The starting design is a 78-residue minibinder that lays its second helix across the strands of its target, a bacterial zinc finger CHC2-type domain-containing protein. All structures and binding effects described here are computed predictions, not experimental findings.

Target sequence: MPDTWVTDLTHFLQDGRLHPALPGPAHRLVEHLGAIVAAVTSVEPDDPLGVRCRRRPGRKPCPGPVDGFIDPESHEICWFCVACGDNGFISNWENTLWDCRNAQSEPRH

Starting binder sequence: LEDVKQEMLRIIEENKGQNYMPYLIVVKEFRRTVRRRKLSKEEIRRVAEEVWAELKKVIPPQPGAPNFSFNSFLSLLQ

Predicted starting complex, target first:
Amino acid sequence: MPDTWVTDLTHFLQDGRLHPALPGPAHRLVEHLGAIVAAVTSVEPDDPLGVRCRRRPGRKPCPGPVDGFIDPESHEICWFCVACGDNGFISNWENTLWDCRNAQSEPRH
Amino acid sequence: LEDVKQEMLRIIEENKGQNYMPYLIVVKEFRRTVRRRKLSKEEIRRVAEEVWAELKKVIPPQPGAPNFSFNSFLSLLQ
């Protein structure tokens, strides 16, 4: 049965940086969520995110890709694995170290 | 358009009881179908209204989850 993860990224950050004392499971989760934020904010709409599912059912990596989109009203990122149904919602991702929307805000020449 | 609606309704039935998966998968697959079939905004609205009527029944209430609305659903499709 799929789990739904409601996650506020500020819980993983201290002064805009990854919290230095994260336990291993939390560290792995935030790496996954951060990869999702980076992908959603850098790919073209409807392009594949290039993020693999984090689940290991029976110690075998889930084959599913992760997909996602930004909810236009809440501005949370909705993400899900198309194969196993692992899914969640990411809040407070804007202007974090993973938010790649601002990569194009650098001076253009 | 009836074939697009029936496919989305099948997705809802196949995934109901799986928390938010009916909504998430429908958004993904409906967007893909919009591009493949080059549906107009009016065609999208018509099918989305009928699909939403069933989809809203299976979206669970959960503290901390986004409040999914028809307007957000339609916006993601257009």

On binder helix 2, Met21, Tyr23, Leu24 and Val27 cover the surface around target Phe69 and Phe80, while Lys28, Arg31 and Arg35 pair with target aspartates. Binder loops gather around target Phe89, and helix 4 rests against target Pro72. Each variant is built on and compared with the reference, the best design so far. Residues belong to the binder unless marked as the target's.

## Variant 1

Problem: Evaluate p.Tyr20Thr + p.Pro66Phe: better binder, worse binder, or equivalent?

Solution: A much worse binder, by prediction. In the reference, both loop residues lie against target Phe89. The variant has no reliable docked position, so its contacts cannot be read, and neither mutation can be singled out.

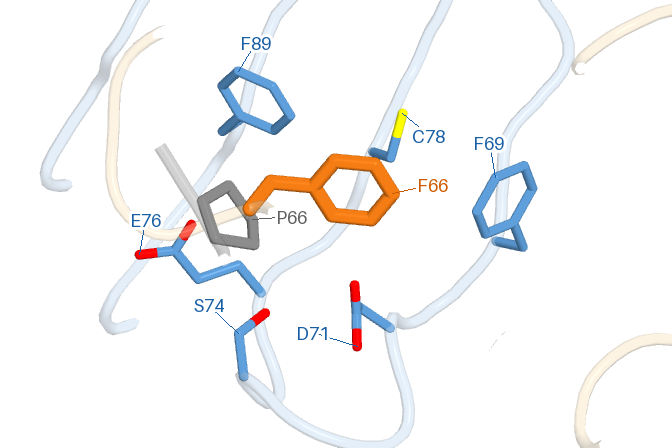
Mutation p.Pro66Phe is shown with the old side chain in gray, the new in orange, and target residues, including Glu76 and Phe89, in blue. Dashes in these pictures mark polar contacts in a single prediction; the description keeps to bonds found in a majority of the models.

## Variant 2

Problem: Classify the predicted effect of p.Ile25Ser on affinity: enhancing, neutral, or detrimental?

Solution: Detrimental. Ile25 on helix 2 only grazes target Phe80, and serine makes no lasting contact. Arg35 also switches from target Asp46 to Asp47. A hydrophobic side chain here may help seat the helix.

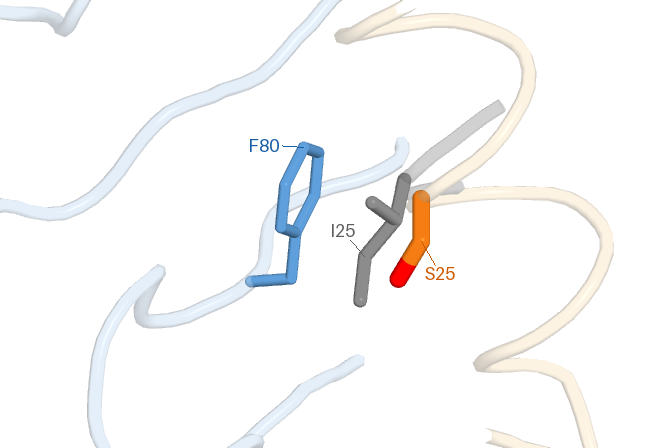
Mutation p.Ile25Ser is shown beside target Phe80.

## Variant 3

Problem: What's the binding verdict on p.Arg31Lys + p.Ser72Asp?

Solution: Unfavorable: much weaker predicted binding. In the reference, Arg31 forms a salt bridge with target Asp46, and Ser72 on helix 4 touches target Pro72 and Glu73. No dependable complex emerges for the variant. Aspartate might repel that glutamate, but the shorter lysine could also be responsible.

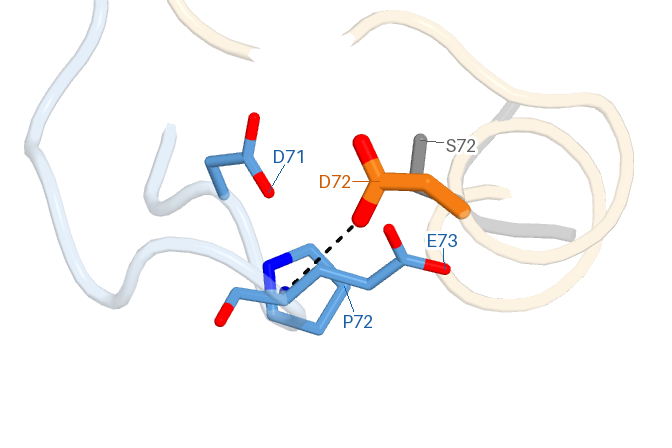
Mutation p.Ser72Asp is shown with target Asp71, Pro72 and Glu73.

## Variant 4

Problem: Would you expect p.Pro60Arg to make this a weaker binder?

Solution: Not weaker; it is predicted to be stronger, and becomes the reference. Neither side chain at this loop position holds onto the target, so the effect may be indirect. Gln18 and Lys28 gain hydrogen bonds to the target backbone, and Phe68 reaches target Asp71, while Asn19 loses its bond to target Thr4.

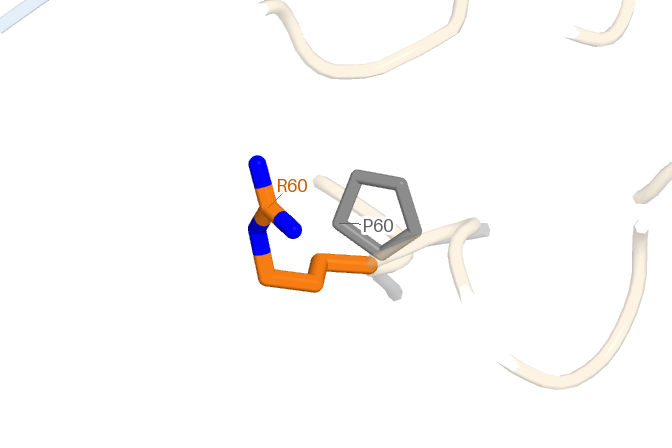
Mutation p.Pro60Arg is shown, with no target residue close enough to draw.

## Variant 5

Problem: Is p.Leu24Phe + p.Pro66Lys + p.Phe68Ile a poorer binder than the reference?

Solution: Yes, it is modelled as poorer. Phe24 extends to target Cys78 and Phe89, and Lys66 forms a salt bridge with target Glu76. However, Ile68 gives up the old ring's contacts with target Asp71, Cys78 and Phe89, a loss that may outweigh those additions.

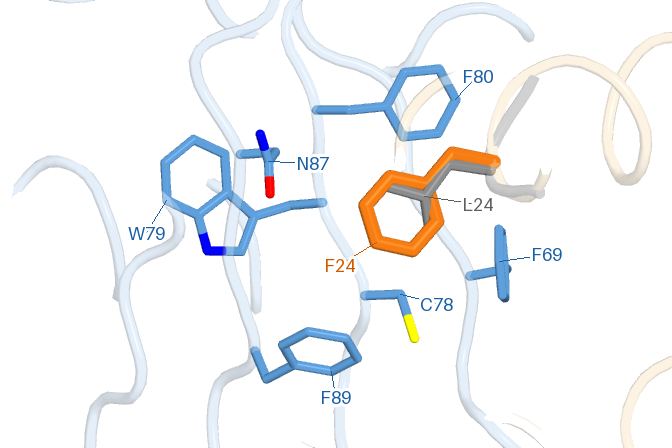
Mutation p.Leu24Phe is shown among target Phe69, Cys78, Phe80 and Phe89.

## Variant 6

Problem: True or false: p.Pro66Tyr + p.Asn71Arg is predicted to bind less tightly than the reference.

Solution: True. Tyr66 leaves target Glu76 for Asp71 and Cys78, and Arg71 on helix 4 pairs with target Glu73. These attractive contacts do not explain the decline. Losing proline's rigidity may matter, as may the hydrogen bonds lost from Gln18 and Lys28 to the target backbone.

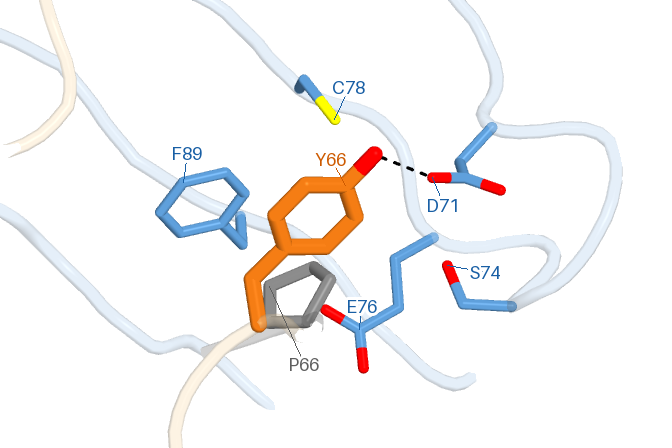
Mutation p.Pro66Tyr is shown with target Asp71, Glu76, Cys78 and Phe89.

## Variant 7

Problem: Evaluate p.Leu24Asp + p.Ser69Phe: better binder, worse binder, or equivalent?

Solution: A far worse binder in the model, with no trustworthy placement. Leu24 normally sits against target Phe69 and Phe80, where burying a charge is probably costly. Phenylalanine also cannot make the hydrogen bond from loop residue Ser69 to target Glu73.

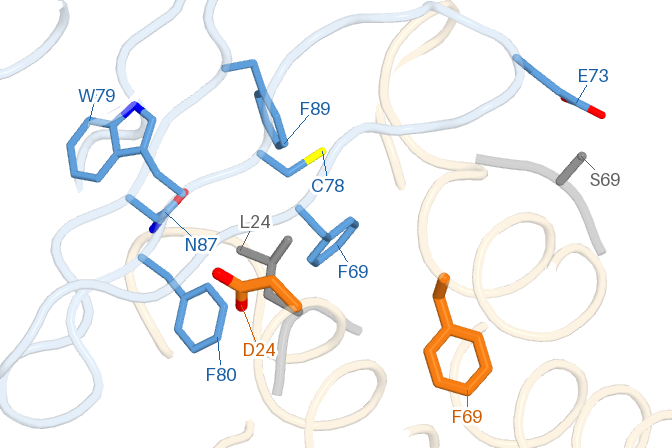
Mutations p.Leu24Asp + p.Ser69Phe are laid onto the earlier design's pose, near target Phe69, Glu73 and Phe80.

## Variant 8

Problem: Classify the predicted effect of p.Val27Phe on affinity: enhancing, neutral, or detrimental?

Solution: Strongly detrimental. Either side chain meets target Phe69, but Gln18 and Lys28 now lose hydrogen bonds to the target backbone. The bulky ring probably keeps helix 2 from settling as it does with compact valine.

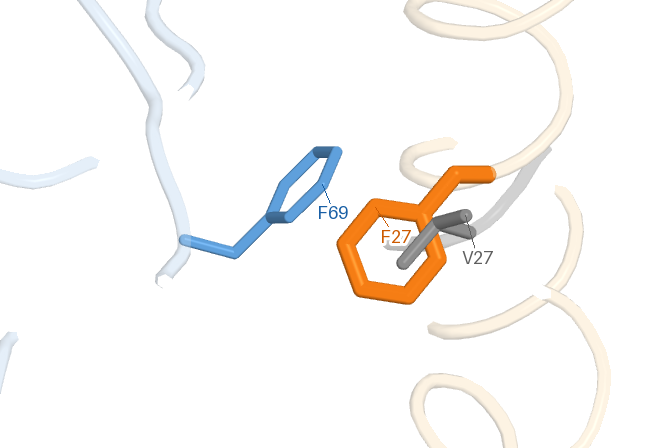
Mutation p.Val27Phe is shown beside target Phe69.

## Variant 9

Problem: What's the binding verdict on p.Tyr20Val + p.Met21Ile + p.Tyr23Ser?

Solution: Unfavorable: much weaker computed binding. Val20 leaves target Thr4 and Phe89, Ile21 trades target Phe80 and Gly85 for Asn87, and Ser23 no longer reaches target Phe69. The binder shifts, plausibly because so much packing against aromatic rings disappears at once.

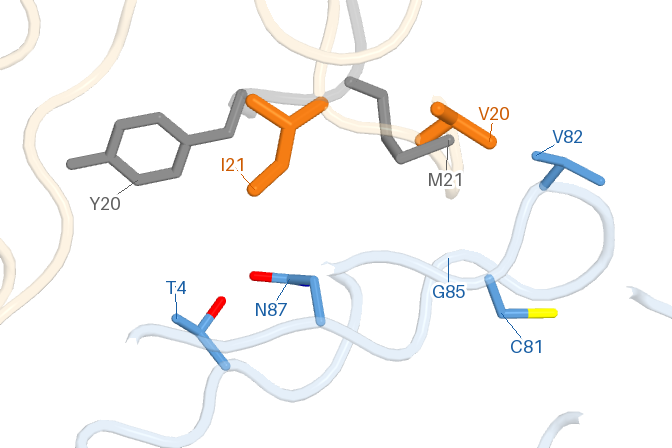
Mutations p.Tyr20Val + p.Met21Ile are shown near target Thr4, Gly85 and Asn87, with the old binder laid onto the new pose.

## Variant 10

Problem: Would you expect p.Pro66Lys + p.Asn71Tyr to make this a weaker binder?

Solution: Yes, it is predicted to be far weaker. Lys66 touches target Ser74 and Glu76 but lacks proline's contact with target Phe89. Tyr71, like asparagine, only brushes target Glu73. Tyr23 also loses target Phe69, so reduced hydrophobic packing is a possible cause.

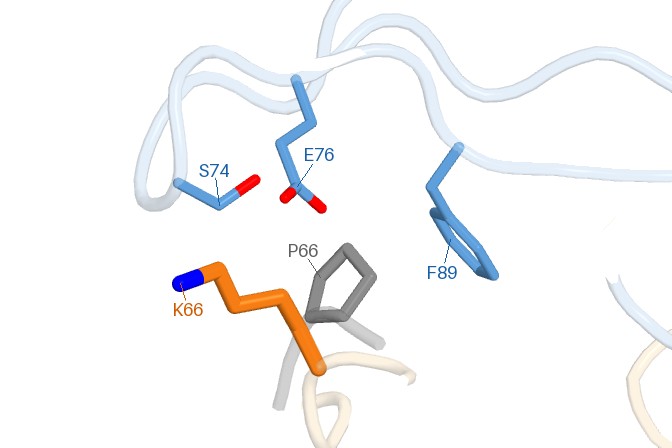
Mutation p.Pro66Lys is shown with target Ser74, Glu76 and Phe89.

## Variant 11

Problem: Is p.Tyr20Leu + p.Arg35Lys + p.Pro63Tyr a poorer binder than the reference?

Solution: Yes, much poorer by prediction. Leu20 keeps target Phe89 but loses target Thr4, and Lys35 touches target Asp46 without arginine's salt bridge. Loop position 63 still only skims target Val6. Keeping hydrophobicity or charge need not preserve a contact, though no single cause is isolated.

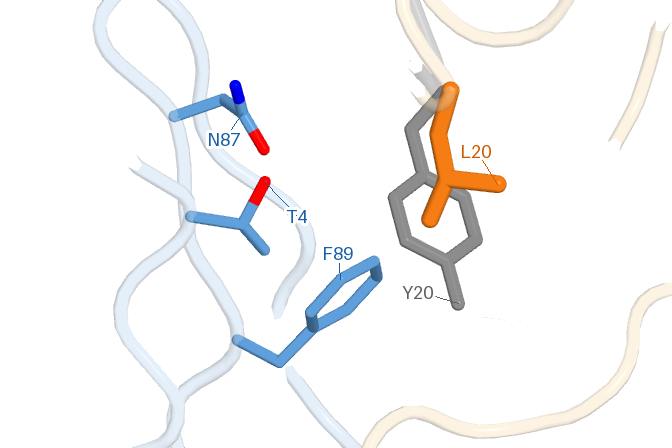
Mutation p.Tyr20Leu is shown with target Thr4, Asn87 and Phe89.

## Variant 12

Problem: True or false: p.Gln18Asn + p.Met21Leu is predicted to bind less tightly than the reference.

Solution: False; its modelled binding is tighter, and it becomes the reference. The shorter loop amide at 18 hydrogen-bonds to the backbone of target Pro2 instead of Cys84. Leu21 retains target Phe80 and Gly85 and adds target Pro2 and Asn87. Together they appear to fit this edge more snugly.

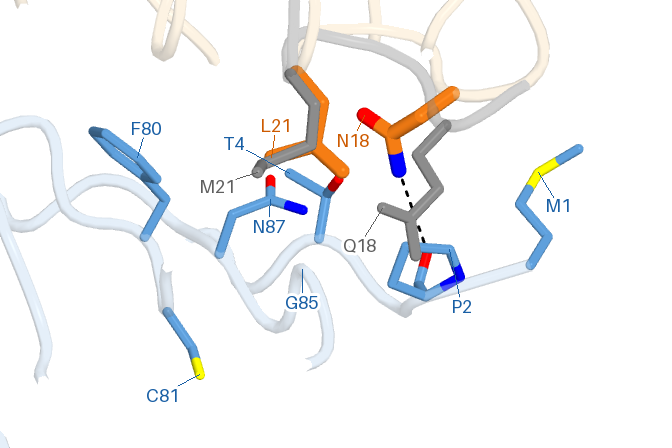
Mutations p.Gln18Asn + p.Met21Leu are shown with target Pro2, Phe80, Gly85 and Asn87.

## Variant 13

Problem: Evaluate p.Leu21Val + p.Val27Leu: better binder, worse binder, or equivalent?

Solution: A much worse binder, as computed. Val21 retains only target Gly85. Leu27 still meets target Phe69, but Tyr23 no longer does. Valine may be too short at 21, and leucine may crowd its neighbors at 27.

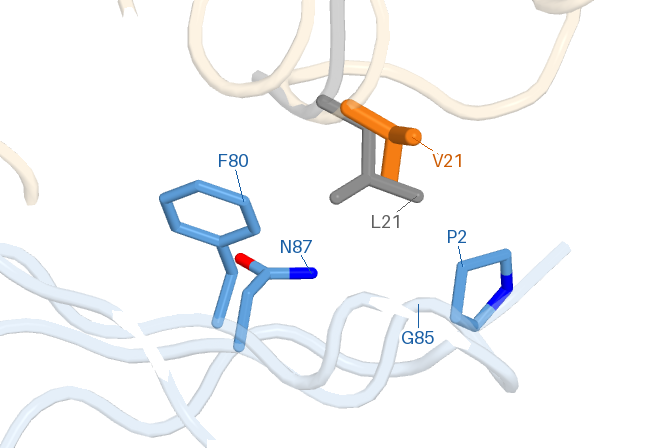
Mutation p.Leu21Val is shown with target Pro2, Phe80, Gly85 and Asn87.

## Variant 14

Problem: Classify the predicted effect of p.Leu21Ala + p.Leu24Phe on affinity: enhancing, neutral, or detrimental?

Solution: Strongly detrimental. Ala21 falls out of contact, while Phe24 spreads onto target Cys78, Trp79 and Phe89. Arg31 loses its salt bridge to target Asp46. Extra bulk one helical turn away does not seem to replace the packing of Leu21.

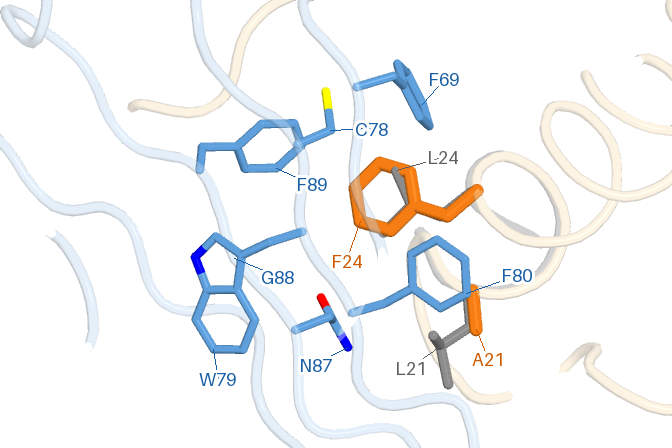
Mutations p.Leu21Ala + p.Leu24Phe are shown with target Phe69, Trp79, Phe80 and Phe89.

## Variant 15

Problem: What's the binding verdict on p.Val27Met + p.Gln62Leu + p.Pro63Lys?

Solution: Unfavorable: weaker predicted binding. Met27 still meets target Phe69, Leu62 rests on target Thr4 as glutamine does, and position 63 stays marginal to target Val6. Ser72 loses a hydrogen bond to target Glu73, but the contacts offer no clear explanation.

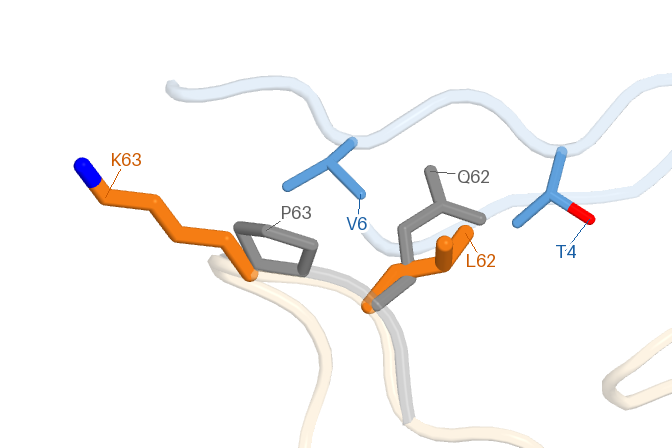
Mutations p.Gln62Leu + p.Pro63Lys are shown with target Thr4 and Val6.

## Variant 16

Problem: Would you expect p.Gln6Glu to make this a weaker binder?

Solution: Not weaker, just about equivalent in the model, so the reference stays. Neither residue at this helix 1 position engages the target, which probably explains why the added charge matters little.

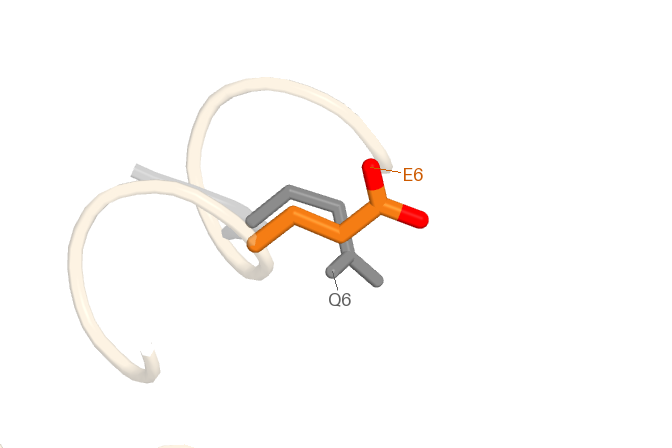
Mutation p.Gln6Glu is shown, with no target residue near enough to draw.

## Variant 17

Problem: Is p.Val47Ile + p.Asn67Ser + p.Asn71Asp a poorer binder than the reference?

Solution: No, it is predicted to be better, and becomes the reference. Position 47 on helix 3 remains off the interface, and loop position 67 still grazes target Glu73. Asp71 loses asparagine's faint touch on that glutamate, and Ser72 loses its hydrogen bond to it. The contacts do not explain the gain.

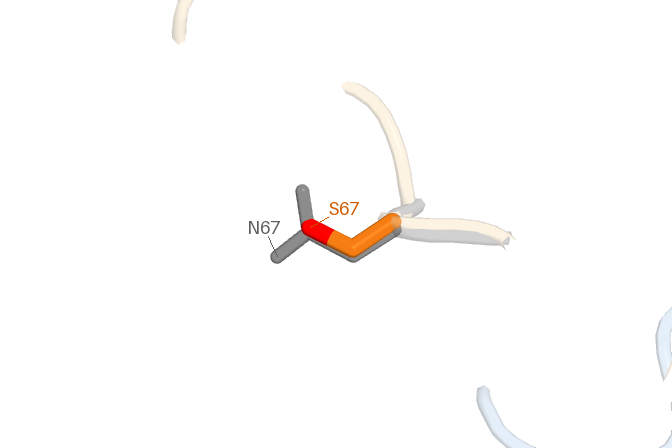
Mutation p.Asn67Ser is shown, with no target residue within drawing range.

## Variant 18

Problem: True or false: p.Gln62Asn is predicted to bind less tightly than the reference.

Solution: True, and by a wide margin. One methylene shorter, asparagine loses glutamine's contact with target Thr4, and Phe68 comes away from target Asp71 and Cys78. Reaching the threonine may help hold the whole loop in place.

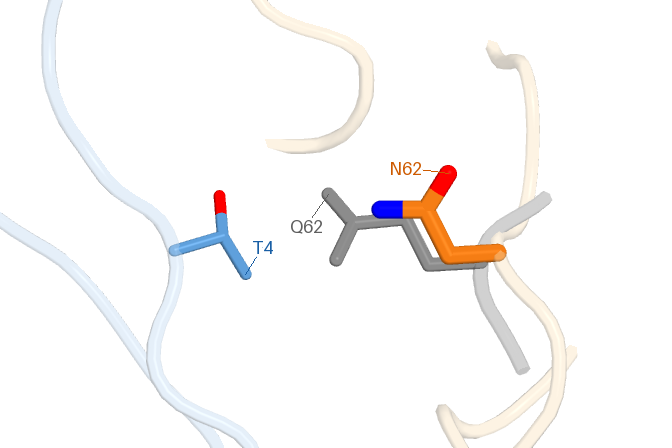
Mutation p.Gln62Asn is shown beside target Thr4.

## Variant 19

Problem: Evaluate p.Leu24Asn: better binder, worse binder, or equivalent?

Solution: A far worse binder, by prediction. Asn24 keeps target Phe69 and Phe80 but loses target Cys78 and Asn87. Although similar to leucine in size, its amide probably sheds water without finding compensating partners on this largely hydrophobic patch.

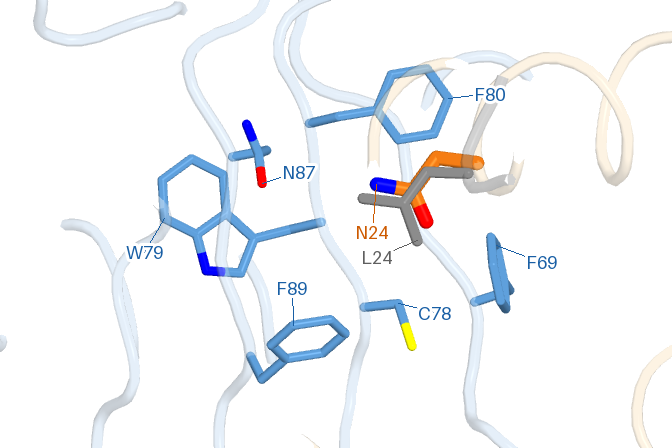
Mutation p.Leu24Asn is shown among target Phe69, Cys78, Phe80 and Asn87.

## The resulting design

The best design is variant 17, predicted to bind far better than the start. It carries p.Gln18Asn + p.Met21Leu + p.Val47Ile + p.Pro60Arg + p.Asn67Ser + p.Asn71Asp.

Final binder sequence: LEDVKQEMLRIIEENKGNNYLPYLIVVKEFRRTVRRRKLSKEEIRRIAEEVWAELKKVIRPQPGAPSFSFDSFLSLLQ

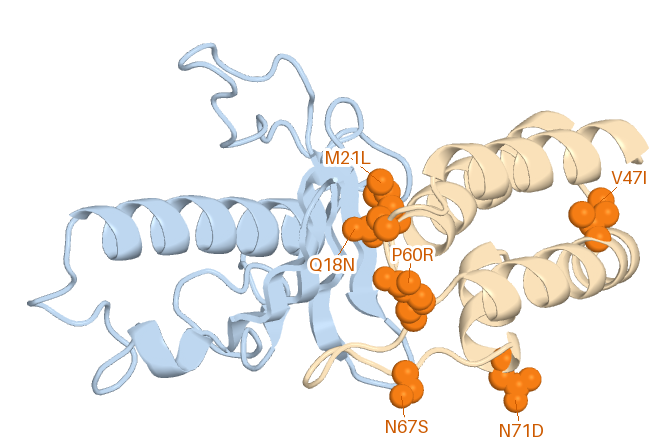
The final complex is shown with the target in pale blue, the binder in pale orange, and side chains that differ from the start as orange spheres.

## What this target wants

The predictions favor a closely fitted hydrophobic face over target Phe69 and Phe80, made of Leu21, Tyr23, Leu24, Ile25 and compact Val27. Around target Phe89 they favor aromatic Tyr20 and Phe68 with rigid Pro66, although these are replaced only alongside other mutations.

At the rim, they favor basic Lys28 and Arg32 facing target Asp67, and Arg31 and Arg35 facing target Asp46. Asn18 supplies an amide for the backbone of target Pro2, and Gln62 is long enough to reach target Thr4. Arg60 helps without steady contact.

The clearest things to avoid are polar residues at 24 or 25, a bulky ring at 27, and a shortened side chain at 62. Combined mutations also argue against shrinking Leu21 or enlarging Leu24: in these predictions, touching more of the target does not by itself make a better binder.